# Fitting a nanobody to a Bacteroidales DNA-binding protein

The surface this nanobody covers is built mainly from helices, with a short stretch of strand and several loops alongside, and it mixes hydrophobic side chains with charged and polar ones. It belongs to a Bacteroidales DNA-binding protein encoded in a cluster with a Type I restriction-modification system.

Target sequence: MERGKISIEHSTSGSFKVMIETAGGTVWLTKNEIARLFDVFVPAVSANLRVIFKNKELFETEVTRYHNEVMYYNLDVVISLAFRMKGGFCRAFREWLREQAKRPIVESRQQPIIIQLGKNTFLS

Starting nanobody: QLQLVESGGGLVQAGGSMRLSCAASGDTITGIVGWHRQAPGKQRELVAAIMGAVTLFDDSVKGRFTISRDNTKNTVYLQMNSLKVEDTAVYYCARINNSVGGPQYWGQGTQVTVSS

This is the structural model for those sequences.
Amino acid sequence: MERGKISIEHSTSGSFKVMIETAGGTVWLTKNEIARLFDVFVPAVSANLRVIFKNKELFETEVTRYHNEVMYYNLDVVISLAFRMKGGFCRAFREWLREQAKRPIVESRQQPIIIQLGKNTFLS
Amino acid sequence: QLQLVESGGGLVQAGGSMRLSCAASGDTITGIVGWHRQAPGKQRELVAAIMGAVTLFDDSVKGRFTISRDNTKNTVYLQMNSLKVEDTAVYYCARINNSVGGPQYWGQGTQVTVSS
């Protein structure tokens, strides 16, 4: 089963870096992996999962997969849990998600070769 | 490869309603899906996003637009009510792909024209 990868890294400078590599358009994580991702206890993950499914915020059959006697939760669950739990990792992930949703263009990988800004805007 | 196709646009009178569809193929439509719009001479702006069970709206459309996802049809919908002339734009759906080397995925857009 291809599961993708997701991580949130907290640097010594205090910044966070979020990385997601999808497989089939999603990731698949266990409860323990979600707890580690957000730096929270597994009981908090379990409690919020119960609320999400009880309230039909997500439909369990659509966002879970049972494989080799282990339950996996997809990216929609991971995102929804980030908005329900406290902590710096959850807050960083929520902020990152909002920024991604608002930016319509691909993140720049440009070299600072010739900013040629002076050519067109300089004489103003 | 994920492909997105917008549909449902057209001409509508102010005060009317319209539903846009963003159908995905080649991959599942999970994660962050947003509707953006671009009016002539203006920058593309986010209108609405669905992020798991959470929705986000631009203030200009709050209370008038809703967004939903139907995973069985691999489709995200934008329901637009109480339409205003200012809502006239090309509407694009997008899925955020933060994979290394992957661009954001955009559809071709669907024109919405609101007449007074």

All structures and binding effects described here are computed, not measured. Residues are numbered sequentially along each chain, without an antibody numbering scheme. Each variant is made from, and compared with, the best design so far, called the template.

## 1. T30N

Problem: What happens when Thr30, in the binder's CDR1 loop, becomes asparagine?

Solution: Predicted binding is about the same, and the template stays. Thr30 hydrogen-bonds to the backbone of target Gly25 and rests against target Asp76, whereas asparagine only grazes that area. These threonine contacts appear dispensable.

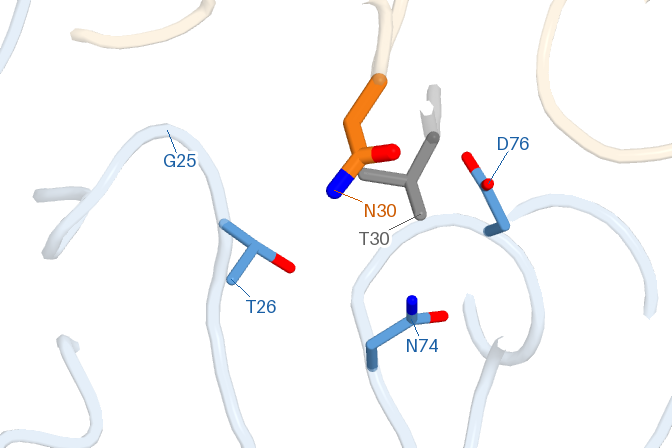
T30N near target Gly25 and Asp76, with the old side chain gray, the new one orange and target residues blue. In every panel, a dashed line is a polar contact in that particular model; the text follows the consensus of the predictions, so the two can differ.

## 2. N98P

Problem: How does proline compare with Asn98 in the binder's CDR3?

Solution: The variant is predicted to bind more tightly and becomes the template. Asparagine only brushes target Ile20 and Trp96, while proline packs against both and against Thr22, so its nonpolar ring probably suits this patch. The pose shifts: binder Ser99 gains a hydrogen bond to the backbone of target Thr22, and binder Asp27 loses its bond to target Gly25.

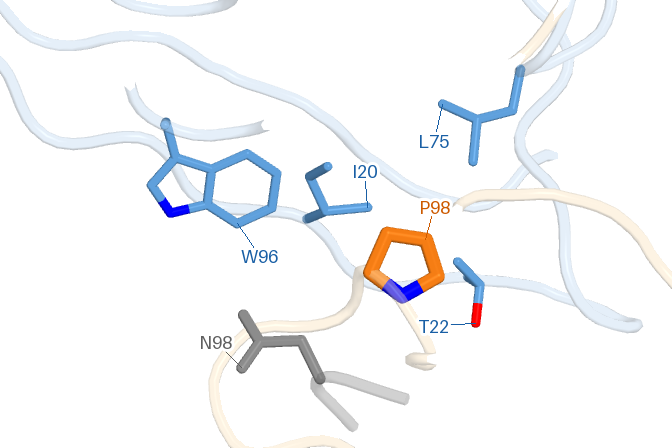
N98P with target Ile20, Thr22 and Trp96, the old binder laid onto the new pose.

## 3. S99L

Problem: What if the next binder residue, Ser99, becomes leucine?

Solution: It is predicted to bind more weakly. Serine hydrogen-bonds to target Thr22, including its backbone. Leucine instead lies against target Ile20 and Glu21, apparently a poor trade.

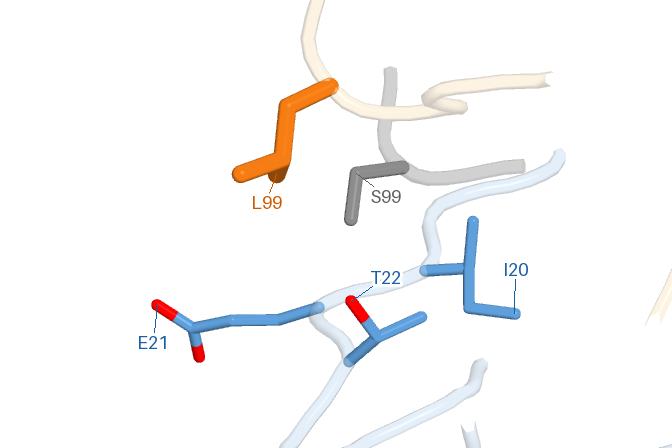
S99L beside target Ile20, Glu21 and Thr22.

## 4. A53Q

Problem: What does glutamine do in place of Ala53 in the binder's CDR2?

Solution: Weaker binding is predicted. Both side chains pack against target Glu57 and Leu58. Glutamine adds a hydrogen bond to the Glu57 backbone, but alanine's backbone bond to target Ser80 disappears, as does the bond from binder Ser99 to the backbone of target Thr22. The longer side chain may disturb how the binder sits.

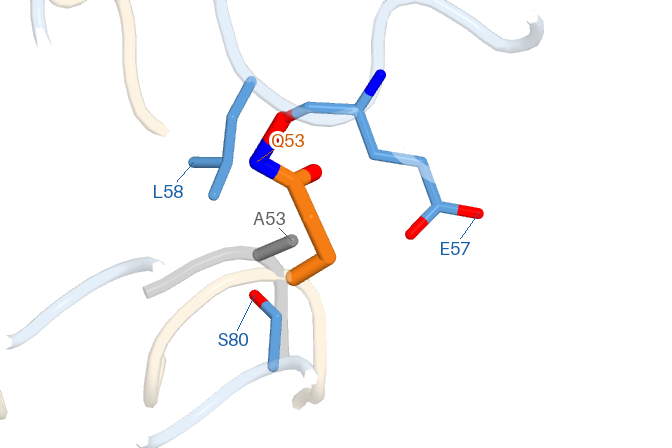
A53Q with target Glu57, Leu58 and Ser80.

## 5. S99G

Problem: What follows if binder Ser99 becomes glycine?

Solution: Predicted binding is essentially unchanged, so the template keeps serine. The bonds to target Thr22 go, but in a shifted pose the glycine backbone bonds to target Gln100, which may compensate. Binder His36 also loses its packing against target Ile105.

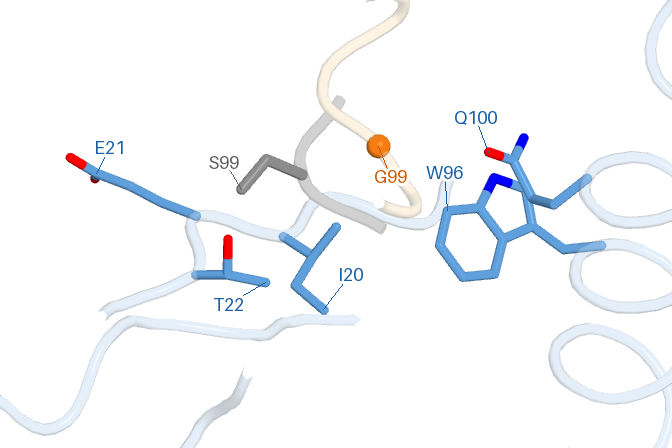
S99G with target Thr22, Trp96 and Gln100.

## 6. G52I

Problem: How does the binder fare with isoleucine at Gly52 in CDR2?

Solution: It is predicted to bind far more weakly. Glycine lightly touches target Leu58, Asp76, Ile79 and Ser80. The variant has no reliable pose, so crowding in this spot is only an inference.

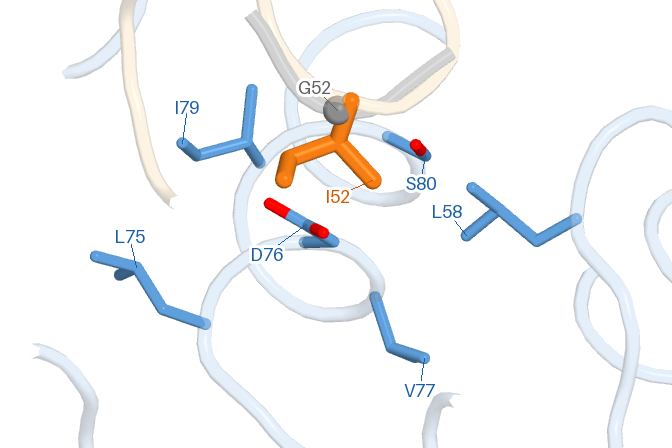
G52I laid onto the template's pose, among target Leu58, Asp76, Ile79 and Ser80.

## 7. G52K

Problem: And if binder Gly52 becomes lysine, which is flexible and charged?

Solution: Much weaker binding is predicted, with no dependable pose. Lysine could in principle pair with target Asp76, but it probably lacks room where glycine sits.

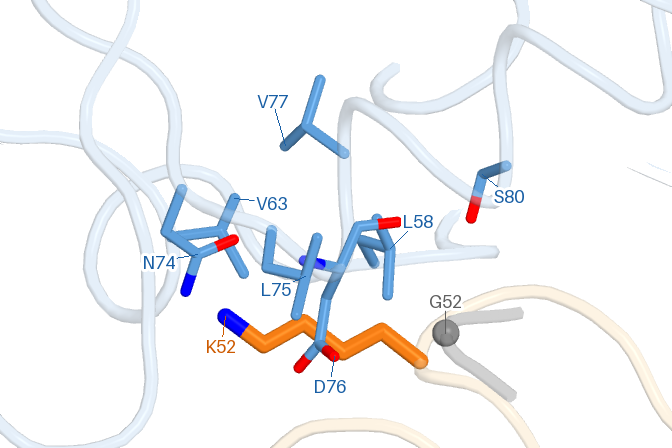
G52K laid onto the template's pose, near target Leu58, Asp76 and Ser80.

## 8. L56V

Problem: What comes of shortening Leu56, in the binder's CDR2, to valine?

Solution: This variant is predicted to bind more weakly. Leucine leans on target Arg98, which valine hardly reaches, so length seems useful. As the pose shifts, binder His36 trades packing against target Ile105 for a hydrogen bond to the backbone of target Ala101.

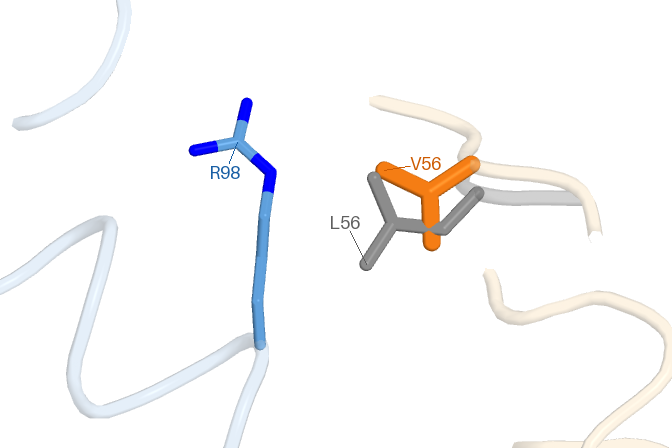
L56V beside target Arg98.

## 9. D27K

Problem: What does reversing the charge of Asp27 in the binder's CDR1 do?

Solution: The lysine variant is predicted to bind more weakly. Aspartate skims target Gly24 and Gly25, and lysine makes no lasting contact. Such faint contacts do not explain the result.

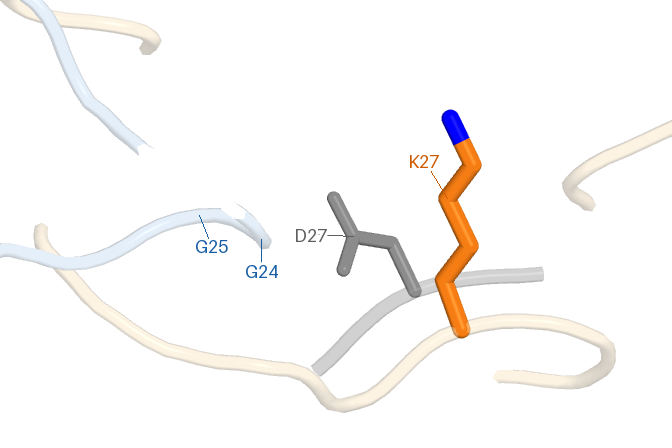
D27K near target Gly24 and Gly25.

## 10. S99V

Problem: How does valine serve in place of binder Ser99?

Solution: The variant is predicted to bind far more weakly and has no trustworthy pose. Valine lacks serine's hydroxyl for bonding to target Thr22, but so does the tolerated glycine, which makes branched bulk the likelier cause.

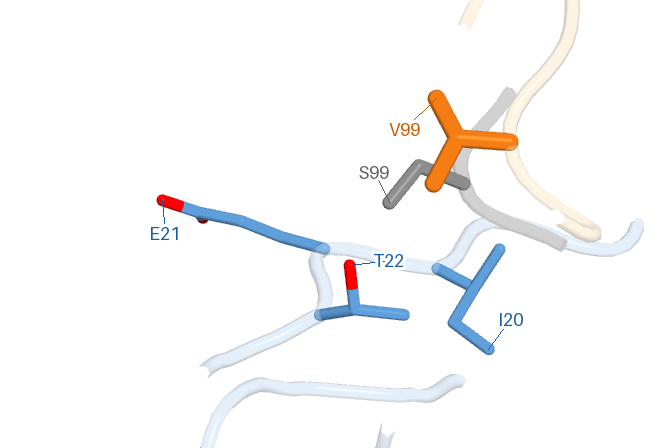
S99V with target Ile20, Glu21 and Thr22.

## 11. Q104D

Problem: What if Gln104, in the binder's CDR3, becomes aspartate?

Solution: Predicted binding is similar, and the template is retained. Glutamine grazes target Arg103 and Ile105, and aspartate grazes target Val106, suggesting a peripheral position. The pose shifts, and binder Ile32 and His36 lose their packing against target Leu97 and Ile105, respectively, at no evident cost.

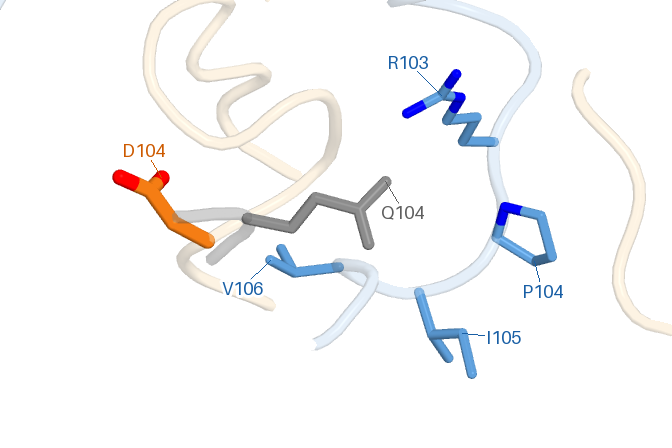
Q104D near target Arg103, Ile105 and Val106.

## 12. G52N

Problem: What does a modest polar residue, asparagine, do at binder Gly52?

Solution: It is predicted to bind far more weakly, without a reliable pose. Hydrophobic, charged and neutral polar replacements fare alike, pointing to a shortage of space beside target Asp76 and Ser80.

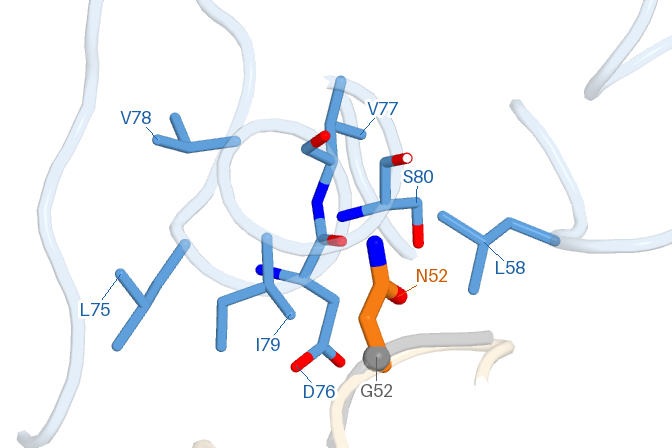
G52N laid onto the template's pose, among target Leu58, Asp76, Ile79 and Ser80.

## 13. I32W

Problem: What is the effect of enlarging Ile32, in the binder's CDR1, to tryptophan?

Solution: Predicted binding is much weaker. Isoleucine nestles against target Leu97, Gln100 and Ala101. The variant cannot be placed with confidence, perhaps because its rings are too large to fit against this helix.

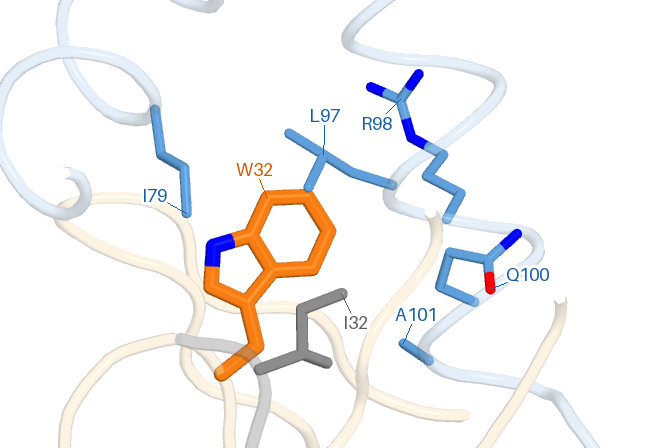
I32W laid onto the template's pose, with target Leu97, Gln100 and Ala101.

## 14. S99I

Problem: How does isoleucine compare with binder Ser99?

Solution: The variant is predicted to bind more weakly. The pose shifts, and packing against target Ile20 replaces the bonds to target Thr22. Hydrophobic bulk again seems unwelcome, though the contacts do not explain why the smaller valine fares worse.

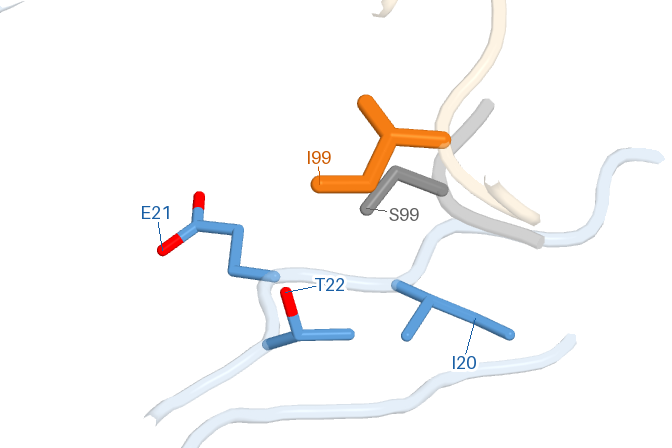
S99I beside target Ile20, Glu21 and Thr22.

## 15. P103Y

Problem: What happens when Pro103, in the binder's CDR3, becomes tyrosine?

Solution: It is predicted to bind far more tightly and becomes the template. Proline has no stable contact, whereas tyrosine packs against target Ala101 and hydrogen-bonds to its backbone. A long aromatic side chain with a hydroxyl plausibly suits the end of a helix, where backbone groups are often free. The pose shifts, and binder Leu46 gives up its contact with that alanine.

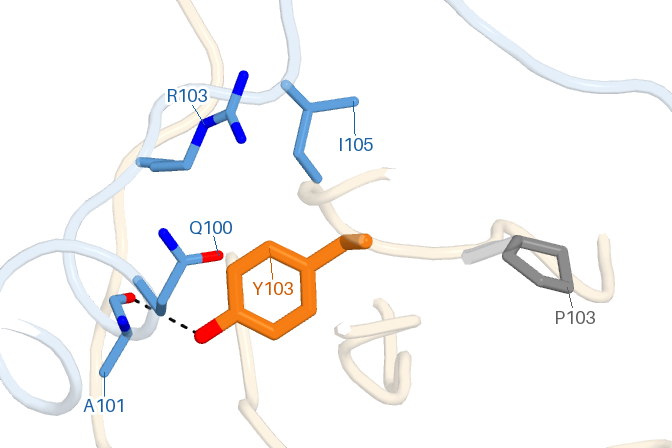
P103Y with target Gln100, Ala101 and Ile105, the old binder laid onto the new pose.

## 16. G101P

Problem: What does stiffening the binder's CDR3 with proline at Gly101 do?

Solution: Weaker binding is predicted. Glycine brushes target Gln100, Arg103 and Arg109, and proline only Arg103. Binder Leu46 regains target Ala101, but binder Thr30 loses its bond to target Gly25, and binder Pro98 its packing against target Thr22. The loop may need glycine's backbone freedom.

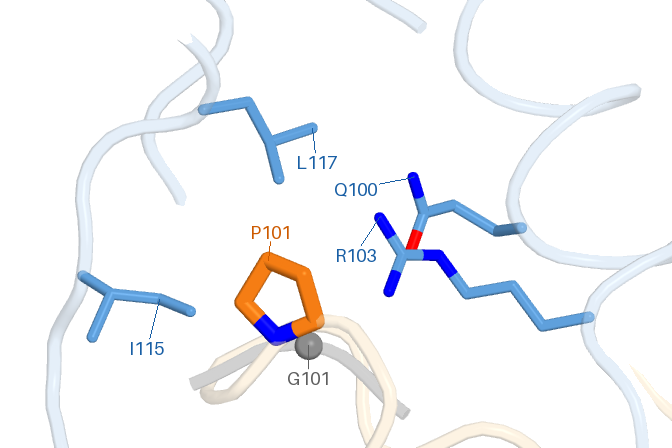
G101P near target Gln100 and Arg103.

## 17. Y103E

Problem: How does glutamate perform in place of binder Tyr103?

Solution: The variant is predicted to bind more weakly. Glutamate keeps neither contact with target Ala101, consistent with its lack of a ring or hydrogen-bond donor. In the shifted pose, binder Leu46, Met51 and Leu56 gain packing, while binder Gly31, Ile32 and Ile96 lose contacts with target Asp76, Leu97 and Gln100, respectively.

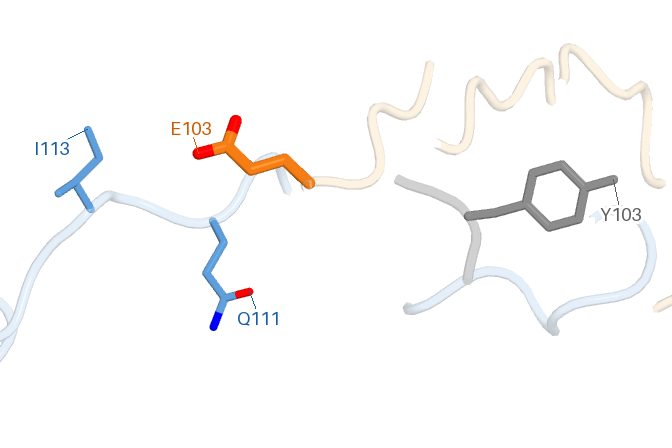
Y103E with target Gln111 and Ile113, the old binder laid onto the new pose.

## 18. R95K

Problem: What if Arg95, in the binder's CDR3, becomes lysine, keeping its charge?

Solution: This variant is predicted to bind more tightly, and the change is kept. Both residues merely graze target Gly25, so the effect is probably indirect. Binder Thr28 now packs against that glycine as binder Thr30 loses its bond to it, and the backbone of binder Gly102 gains a hydrogen bond to target Gln100.

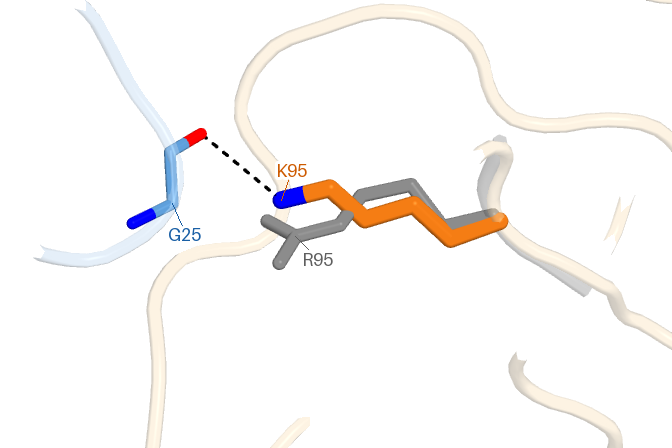
R95K beside target Gly25.

## What this target wants from a binder

The best design carries R95K+N98P+P103Y and is predicted to bind far more tightly than the start, with a confidently modelled interface.

Final nanobody: QLQLVESGGGLVQAGGSMRLSCAASGDTITGIVGWHRQAPGKQRELVAAIMGAVTLFDDSVKGRFTISRDNTKNTVYLQMNSLKVEDTAVYYCAKINPSVGGYQYWGQGTQVTVSS

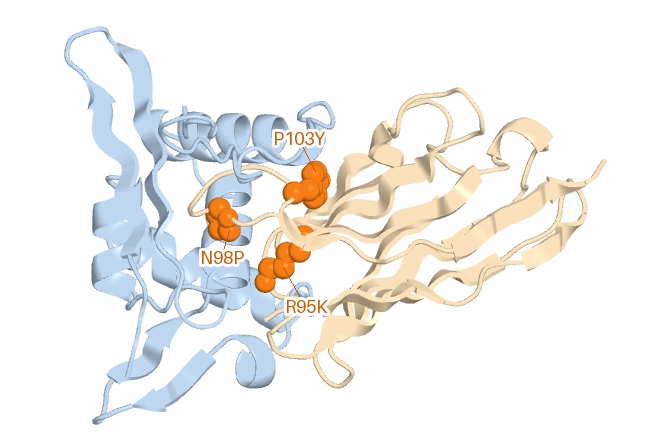
The final complex, with the target pale blue, the binder pale orange and the R95K+N98P+P103Y side chains as orange spheres.

In CDR3, the predictions favor tyrosine at 103 against target Ala101, proline at 98 against target Ile20 and Thr22, and lysine over arginine at 95. They also favor a small residue at 99, either serine or glycine.

Elsewhere they favor keeping binder Gly52 and Ala53 small near target Leu58 and Ser80, binder Ile32 against target Leu97 and Ala101, and binder Leu56 and Asp27 as they are. In the model, binder Met51 and Val54 cover target Phe83. From the framework, Arg69 forms a salt bridge with target Asp76, Asn71 bonds to target Glu62, and His36, Arg44 and Trp106 pack against target Ile105. No variant tests these last positions.

The predictions weigh most heavily against a larger residue at binder position 52, tryptophan at 32 and valine at 99. They also disfavor leucine or isoleucine at 99, proline at 101 and glutamate at 103.